User: A lysine, the first of an adjacent pair, stands out on the N-terminal helix of my target, acyl-coenzyme A thioesterase 13 from Panagrolaimomorpha.

Target sequence: MASKLGNLAKNIASAKKFIADIPKMKDFNRVAGECRILSVEEGRVRVELDVNEDQVNSEGTLHGGCTSTLADVFTTVALIATPRGARGATVDLHVSCTAAAKLGETIVIDSTVVKTGRSMAFTRAEFYRKSDNKPVALCLHTKAFAPEKLE

Starting 73-residue minibinder: SPRLPRADVERIVDEAIDEKVPPGELTADQRAGLFDFLVEMTVEMGPPNAPELPDFFKYLDGVTLMTLWRKSQ

Co-folded model of the target and the binder:
Amino acid sequence: MASKLGNLAKNIASAKKFIADIPKMKDFNRVAGECRILSVEEGRVRVELDVNEDQVNSEGTLHGGCTSTLADVFTTVALIATPRGARGATVDLHVSCTAAAKLGETIVIDSTVVKTGRSMAFTRAEFYRKSDNKPVALCLHTKAFAPEKLE
Amino acid sequence: SPRLPRADVERIVDEAIDEKVPPGELTADQRAGLFDFLVEMTVEMGPPNAPELPDFFKYLDGVTLMTLWRKSQ
């Protein structure tokens, strides 16, 4: 068996465990709350969640800062779910909010690794309302990897 | 960290296949191939990964296990 596939399997399991553990985390990632996993594949993570009271602005819709945190979290999880498994460090996070998601609505977050190189990873997240598949946000997240240890 | 005995790995893999792969999905030869692949993959993870073994199979579904196996062929 190739060690690459063993690493991928381990990292997919770790990604799923990470998502399941979010509500118990003491760091900022806990803002994502309870998410239901739709799928975790090599370089792609699909989750859904019901927008909760801790995630909304004063108008009762998904806070743009929460959208940014969700994008950060799930694009990073998509990157973990690769043979490399490294999280990287954020270089750029770009969030375009295109529609509201109200308290209690279910959103789907579809996060994908678009491309990786030796030093950089380019990822994307698409948010949409589950009820009608309308786009809620499009997010781009560029991450940098630490230099390889074999140098 | 101590390595799990191979017999324990084999038992965990057997149980994971039985739990996660629907009856009749695989022929006997296919099941044997999947079993051998998963045992060898799990052994390769080695002692640093041994404490994670229950979580490893807890968080992988049958579709994922079969996809990994098919990628190895």

Reply: Every structure and binding effect here comes from computation, not measurement. Replacements are always in the binder, and each variant is compared with the current lead, initially your starting design.

User: Tell me plainly whether isoleucine in place of both Phe37 and Leu68 helps or harms binding.

Reply: It harms predicted binding. Neither design docks reliably, so contacts cannot say why.

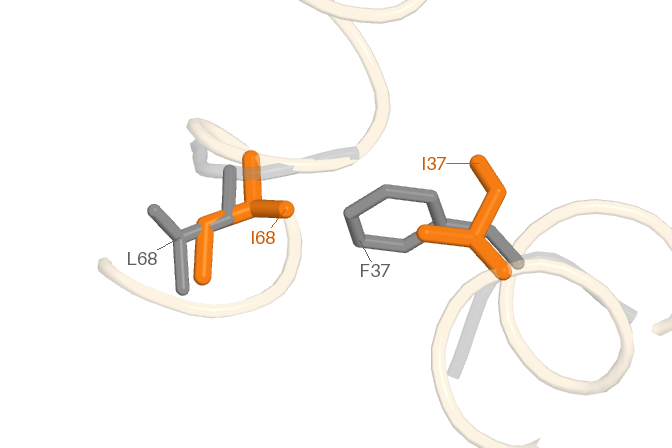
Isoleucine in place of binder Phe37 and Leu68, with old side chains gray, new ones orange and target residues, blue elsewhere, too distant to draw. These views use one predicted model apiece and draw its polar contacts as dashes; the discussion ignores those that don't recur across predictions.

User: Assume serine in place of Thr27 and arginine in place of Thr67. Is binding predicted to drop?

Reply: Yes, it is predicted to drop. There is again no trustworthy pose to interpret, and the starting design stays.

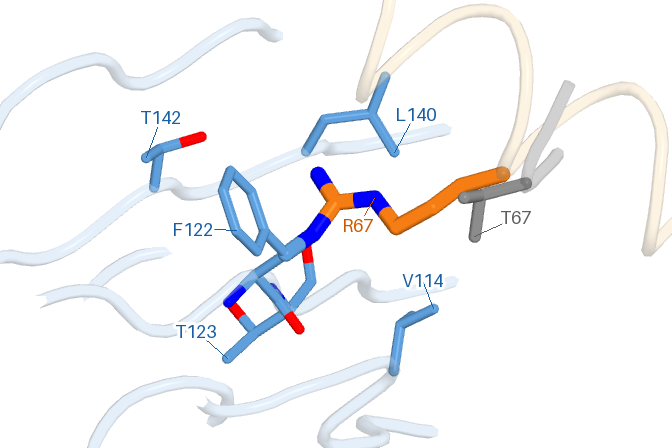
Arginine in place of binder Thr67, overlaid near target Val114, Phe122 and Leu140.

User: Is the binder better with alanine in place of Gly62, aspartate in place of Thr64 and arginine in place of Thr67?

Reply: Yes, it is predicted to be better, and becomes the current lead. A defined pose emerges, with Asp64 on helix 4 forming a salt bridge to target Lys16 and Arg67 resting against target Glu41. Ala62 has no lasting contact but may steady the helix. Complementary charges plausibly help, though no replacement is isolated.

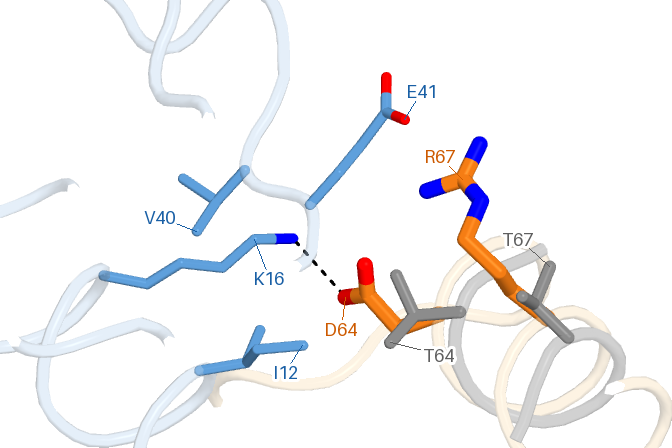
Aspartate and arginine in place of binder Thr64 and Thr67, with target Lys16 and Glu41.

User: Do aspartate in place of Glu44 and tyrosine in place of Asp55 make it stickier?

Reply: No, it is modelled as about equally sticky, so neither is kept. Position 44 still only grazes the target's N-terminus. Tyr55 leans on target Lys17, which aspartate merely brushes, without a net benefit.

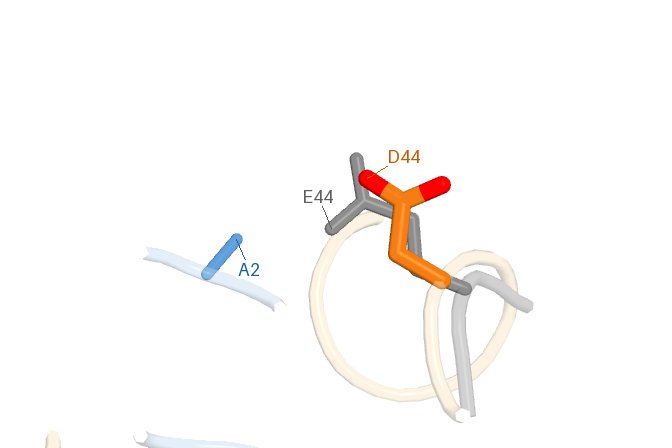
Aspartate in place of binder Glu44, beside target Ala2.

User: In which direction do serine in place of Leu68 and tyrosine in place of Lys71 push binding?

Reply: Sharply downward, in the prediction. In the current lead, Leu68 covers target Leu8 and Ala9, while Lys71 lies along target Leu5 and Leu8 and pairs with target Glu42. The variant lacks a reliable pose, probably because it surrenders both nonpolar surface and charge.

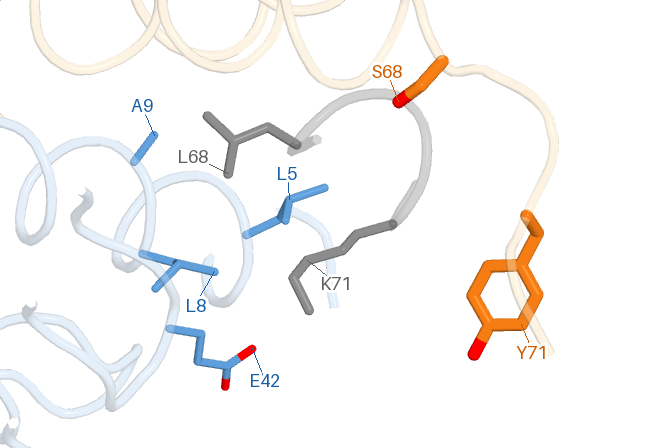
Serine and tyrosine in place of binder Leu68 and Lys71, overlaid near target Leu8 and Glu42.

User: Do valine in place of Phe37 and leucine in place of Asp64 help or harm?

Reply: They greatly harm predicted binding, and docking becomes uncertain. Valine may be too short to reach target Leu5 as the phenyl ring does, and leucine cannot form the salt bridge to target Lys16.

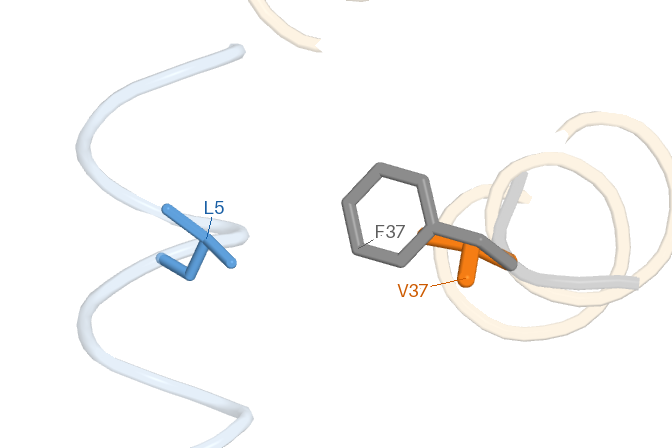
Valine in place of binder Phe37, overlaid near target Leu5.

User: Assume lysine in place of Leu60 and isoleucine in place of Lys71. Does binding drop?

Reply: Yes, it is predicted to drop steeply, with no dependable pose. Leu60, in a loop, sits against target Ile12 and Ala13, a nonpolar patch likely to disfavor a charge. Isoleucine at 71 cannot pair with target Glu42.

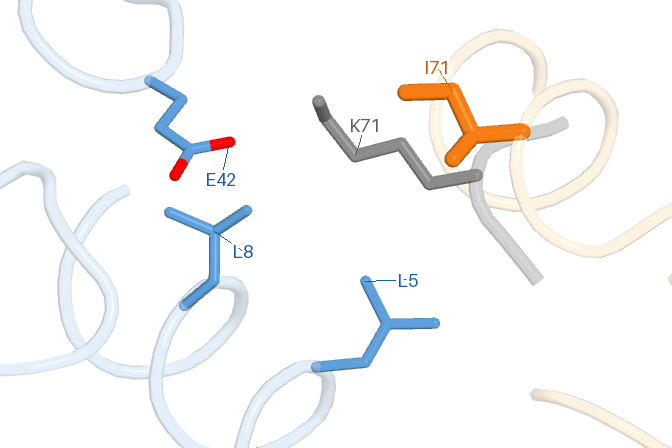
Isoleucine in place of binder Lys71, overlaid near target Leu5, Leu8 and Glu42.

User: Is the variant with glutamine in place of both Phe37 and Leu60 a better binder?

Reply: No, it is predicted to be far poorer, and its placement is unresolved. Polar amides presumably make poor substitutes for the hydrophobic groups covering target Leu5, Ile12 and Ala13.

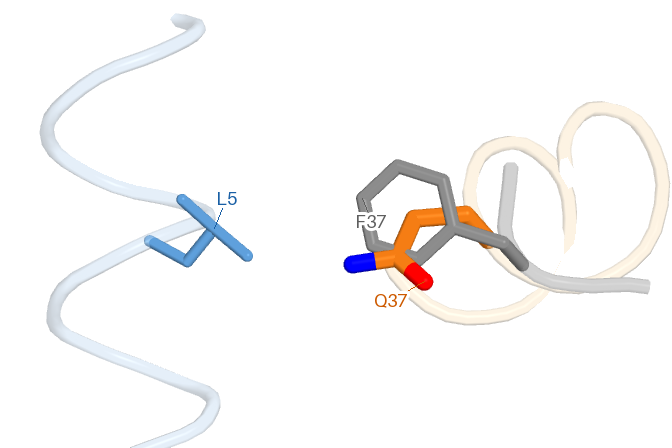
Glutamine in place of binder Phe37, overlaid near target Leu5.

User: Do phenylalanine in place of Tyr59 and histidine in place of Arg67 make it stickier?

Reply: No, it is modelled as much less sticky, without a settled pose. Tyr59 on helix 3 spans target Ala13, Lys16 and Lys17. Phenylalanine keeps the ring but drops the hydroxyl, while histidine offers target Glu41 less reach and charge. Either loss could matter.

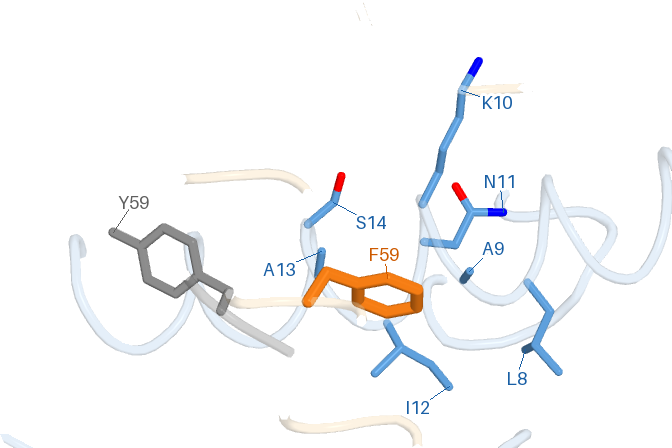
Phenylalanine in place of binder Tyr59, overlaid near target Ile12 and Ala13.

User: Which way does binding move with tryptophan in place of Met45, tyrosine in place of Arg67 and valine in place of Leu68?

Reply: Downward, as computed, and the pose is doubtful. Met45 meets target Gly6 and Lys10, with a backbone hydrogen bond to the latter. Tryptophan may crowd that spot, while the other replacements remove a charge near target Glu41 and shorten the side chain facing target Leu8.

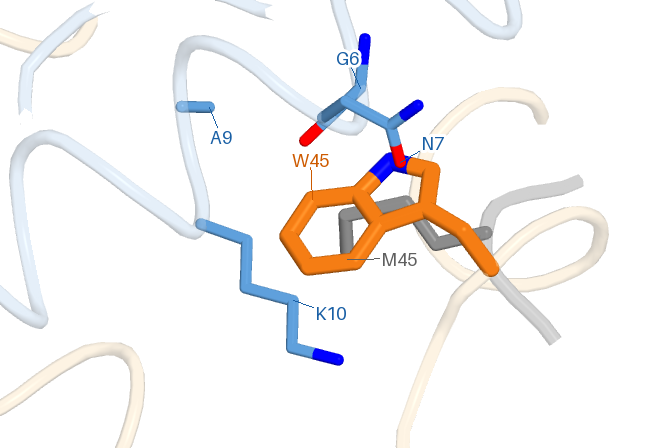
Tryptophan in place of binder Met45, with target Gly6 and Lys10.

User: Do tyrosine in place of Phe37, phenylalanine in place of Tyr59 and proline in place of Leu68 help or harm?

Reply: They severely harm predicted binding, leaving no credible pose. Proline probably distorts helix 4 where it meets target Leu8 and Ala9, but the hydroxyls added at 37 and removed at 59 may contribute.

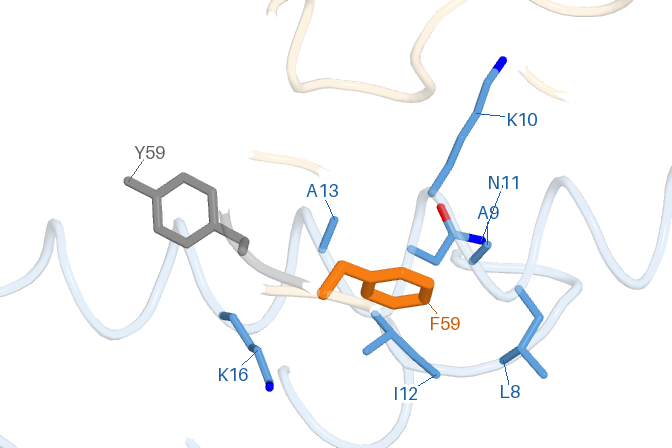
Phenylalanine in place of binder Tyr59, overlaid near target Ala13 and Lys16.

User: Assume proline in place of Ala28 and leucine in place of Phe56. Does binding drop?

Reply: No, it is predicted to rise greatly, making this the current lead. Leu56 touches target Ala9 and Lys10 just as phenylalanine does, and position 28 has no steady contact, so contacts do not explain the gain. Leucine may fit more comfortably, or proline may favor the start of helix 2.

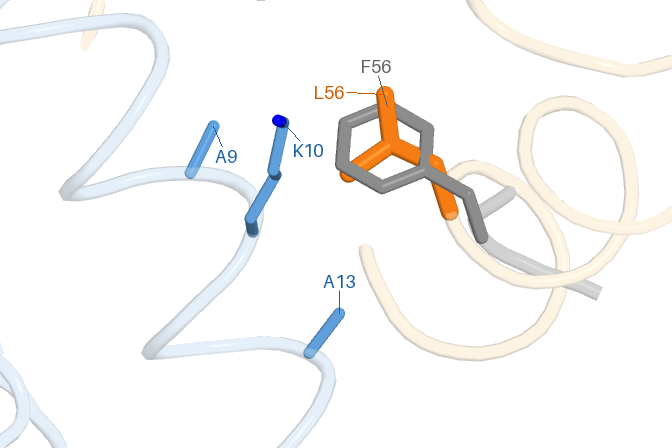
Leucine in place of binder Phe56, with target Ala9, Lys10 and Ala13.

User: Is the binder better with serine in place of Leu56 and histidine in place of Tyr59?

Reply: No, it is predicted to be much poorer, and no longer docks convincingly. Both side chains become smaller and more polar, probably thinning helix 3's coverage of the target from Ala9 to Lys17.

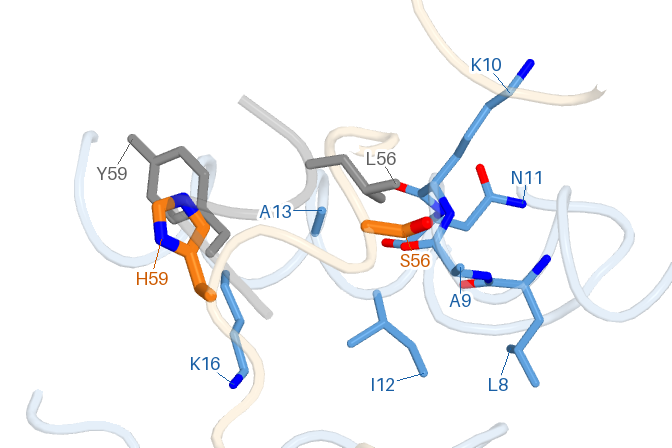
Serine and histidine in place of binder Leu56 and Tyr59, overlaid near target Ala9, Ala13 and Lys16.

User: Do threonine in place of Arg67 and glutamine in place of Lys71 make it stickier?

Reply: No, less sticky in the model. The current lead's salt bridges to target Glu41 and Glu42 both vanish. Thr67 has no steady partner, Gln71 only skims the surface, and binder Met45 loses its packing against target Lys10. This suggests the long, positive side chains matter.

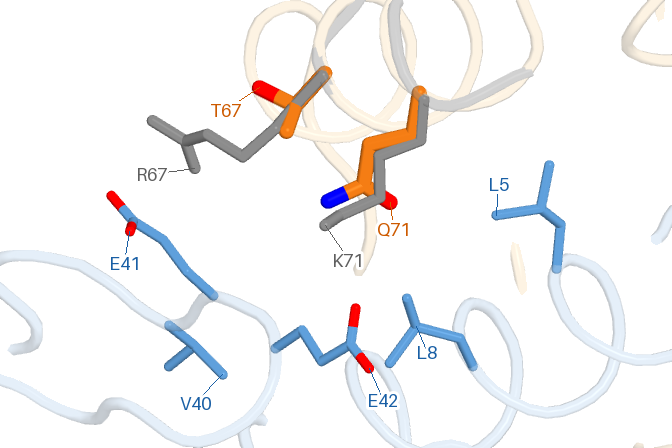
Threonine and glutamine in place of binder Arg67 and Lys71, with target Glu41 and Glu42.

User: In which direction do valine in place of Thr42 and glutamate in place of Asp55 push binding?

Reply: Upward, by prediction, and both enter the current lead. The longer Glu55 just reaches target Lys17, perhaps adding charge attraction. Position 42 has no steady target contact either way, so any contribution is probably indirect.

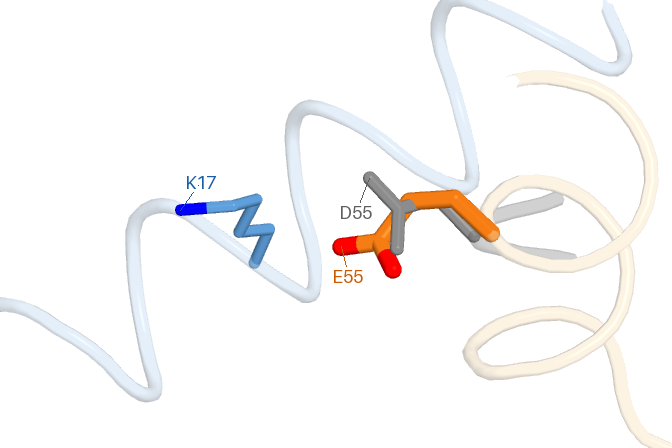
Glutamate in place of binder Asp55, beside target Lys17.

User: Do aspartate in place of Glu55 and tyrosine in place of Leu68 help or harm?

Reply: They harm predicted binding badly, and the pose becomes unreliable. Aspartate shortens the reach toward target Lys17, but earlier leads dock with it, so suspicion falls more on tyrosine crowding target Leu8 and Ala9.

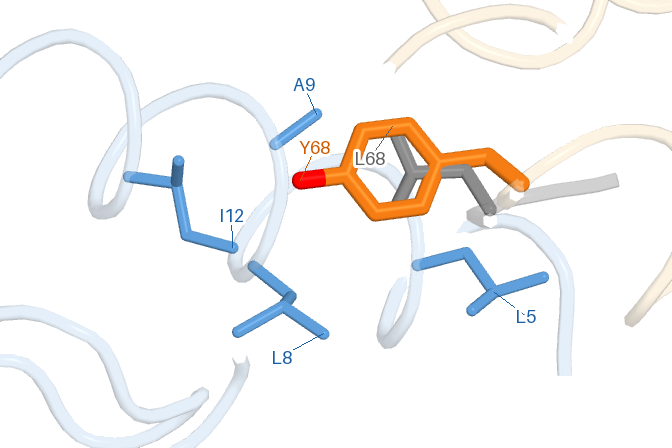
Tyrosine in place of binder Leu68, with target Leu8, Ala9 and Ile12.

User: Assume asparagine in place of Met41 and glutamate in place of Tyr59. Does binding drop?

Reply: Yes, a large drop is predicted. Met41 covers target Leu5, Gly6 and Ala9, whereas asparagine meets only target Ala2. Glu59 keeps the backbone hydrogen bond to target Lys16 but stops packing against it, and binder Met45 and Leu56 slip off target Lys10. Reduced nonpolar coverage is a likely cause.

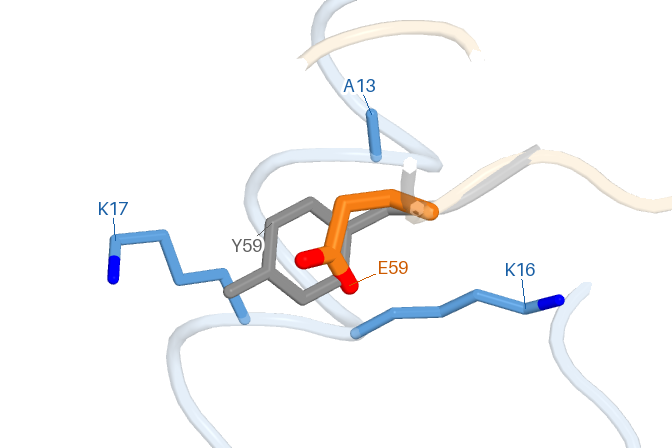
Glutamate in place of binder Tyr59, with target Ala13, Lys16 and Lys17.

User: Is the binder better with leucine in place of Glu44 and glutamate in place of Tyr59?

Reply: No, it is expected to be far poorer. Leu44 trades a glancing contact with target Ser3 for packing against target Ala2, but Glu59 retains only target Ala13. An acid apparently cannot stand in for the ring, even beside two lysines.

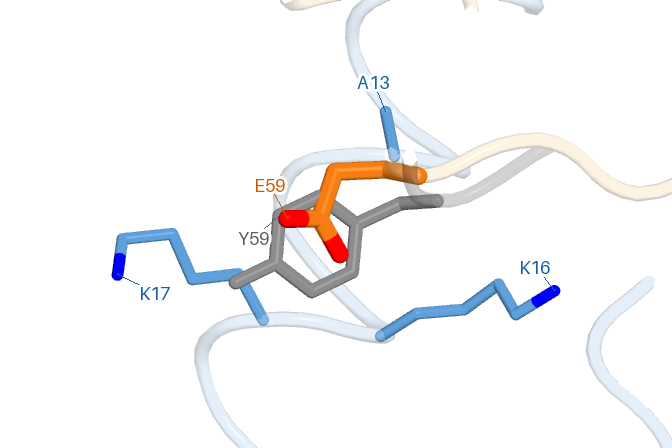
Glutamate in place of binder Tyr59, with target Ala13, Lys16 and Lys17.

User: Does glutamate in place of both Asp29 and Pro54 make it stickier?

Reply: Yes, it is predicted to be stickier, and becomes the current lead. Neither position holds a target contact before or after, but binder Glu55 now settles against target Lys17, while binder Met45 and Leu56 lose packing on target Lys10. Removing proline may adjust helix 3, or the added negative charge may suit the target's lysines.

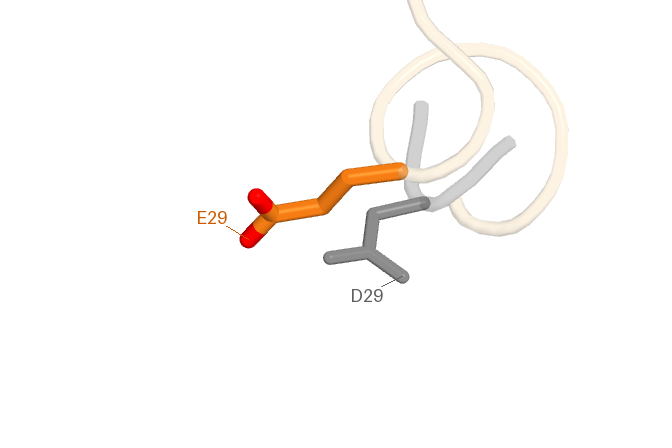
Glutamate in place of binder Asp29, with no target residue near enough to draw.

User: Which design is best overall?

Reply: That one, which has a confidently modelled interface and is predicted to bind far better than the start. It carries forward Pro28, Glu29, Val42, Glu54, Glu55, Leu56, Ala62, Asp64 and Arg67.

Final sequence: SPRLPRADVERIVDEAIDEKVPPGELTPEQRAGLFDFLVEMVVEMGPPNAPELEELFKYLDAVDLMRLWRKSQ

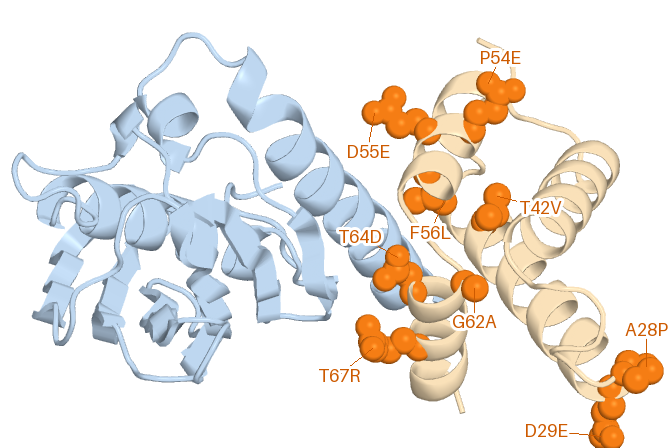
The final complex, with the target pale blue, the binder pale orange and side chains that differ from the start as orange spheres.

User: What does this target want from a binder?

Reply: The predictions favor a hydrophobic face against the target's Leu5, Gly6, Leu8, Ala9, Ile12 and Ala13, supplied by binder Phe37, Met41, Met45, Leu56, Leu60 and Leu68. Binder Tyr59 extends it along target Lys16 and Lys17.

Around that face they favor complementary charges: binder Asp61 and Asp64 for target Lys16, binder Glu55 near target Lys17, and binder Arg67 and Lys71 for target Glu41 and Glu42.

They disfavor polar replacements in the hydrophobic face, exchanging binder Tyr59 or Leu68, and removing the salt bridges. Because every variant combines replacements, each single-position preference remains an inference.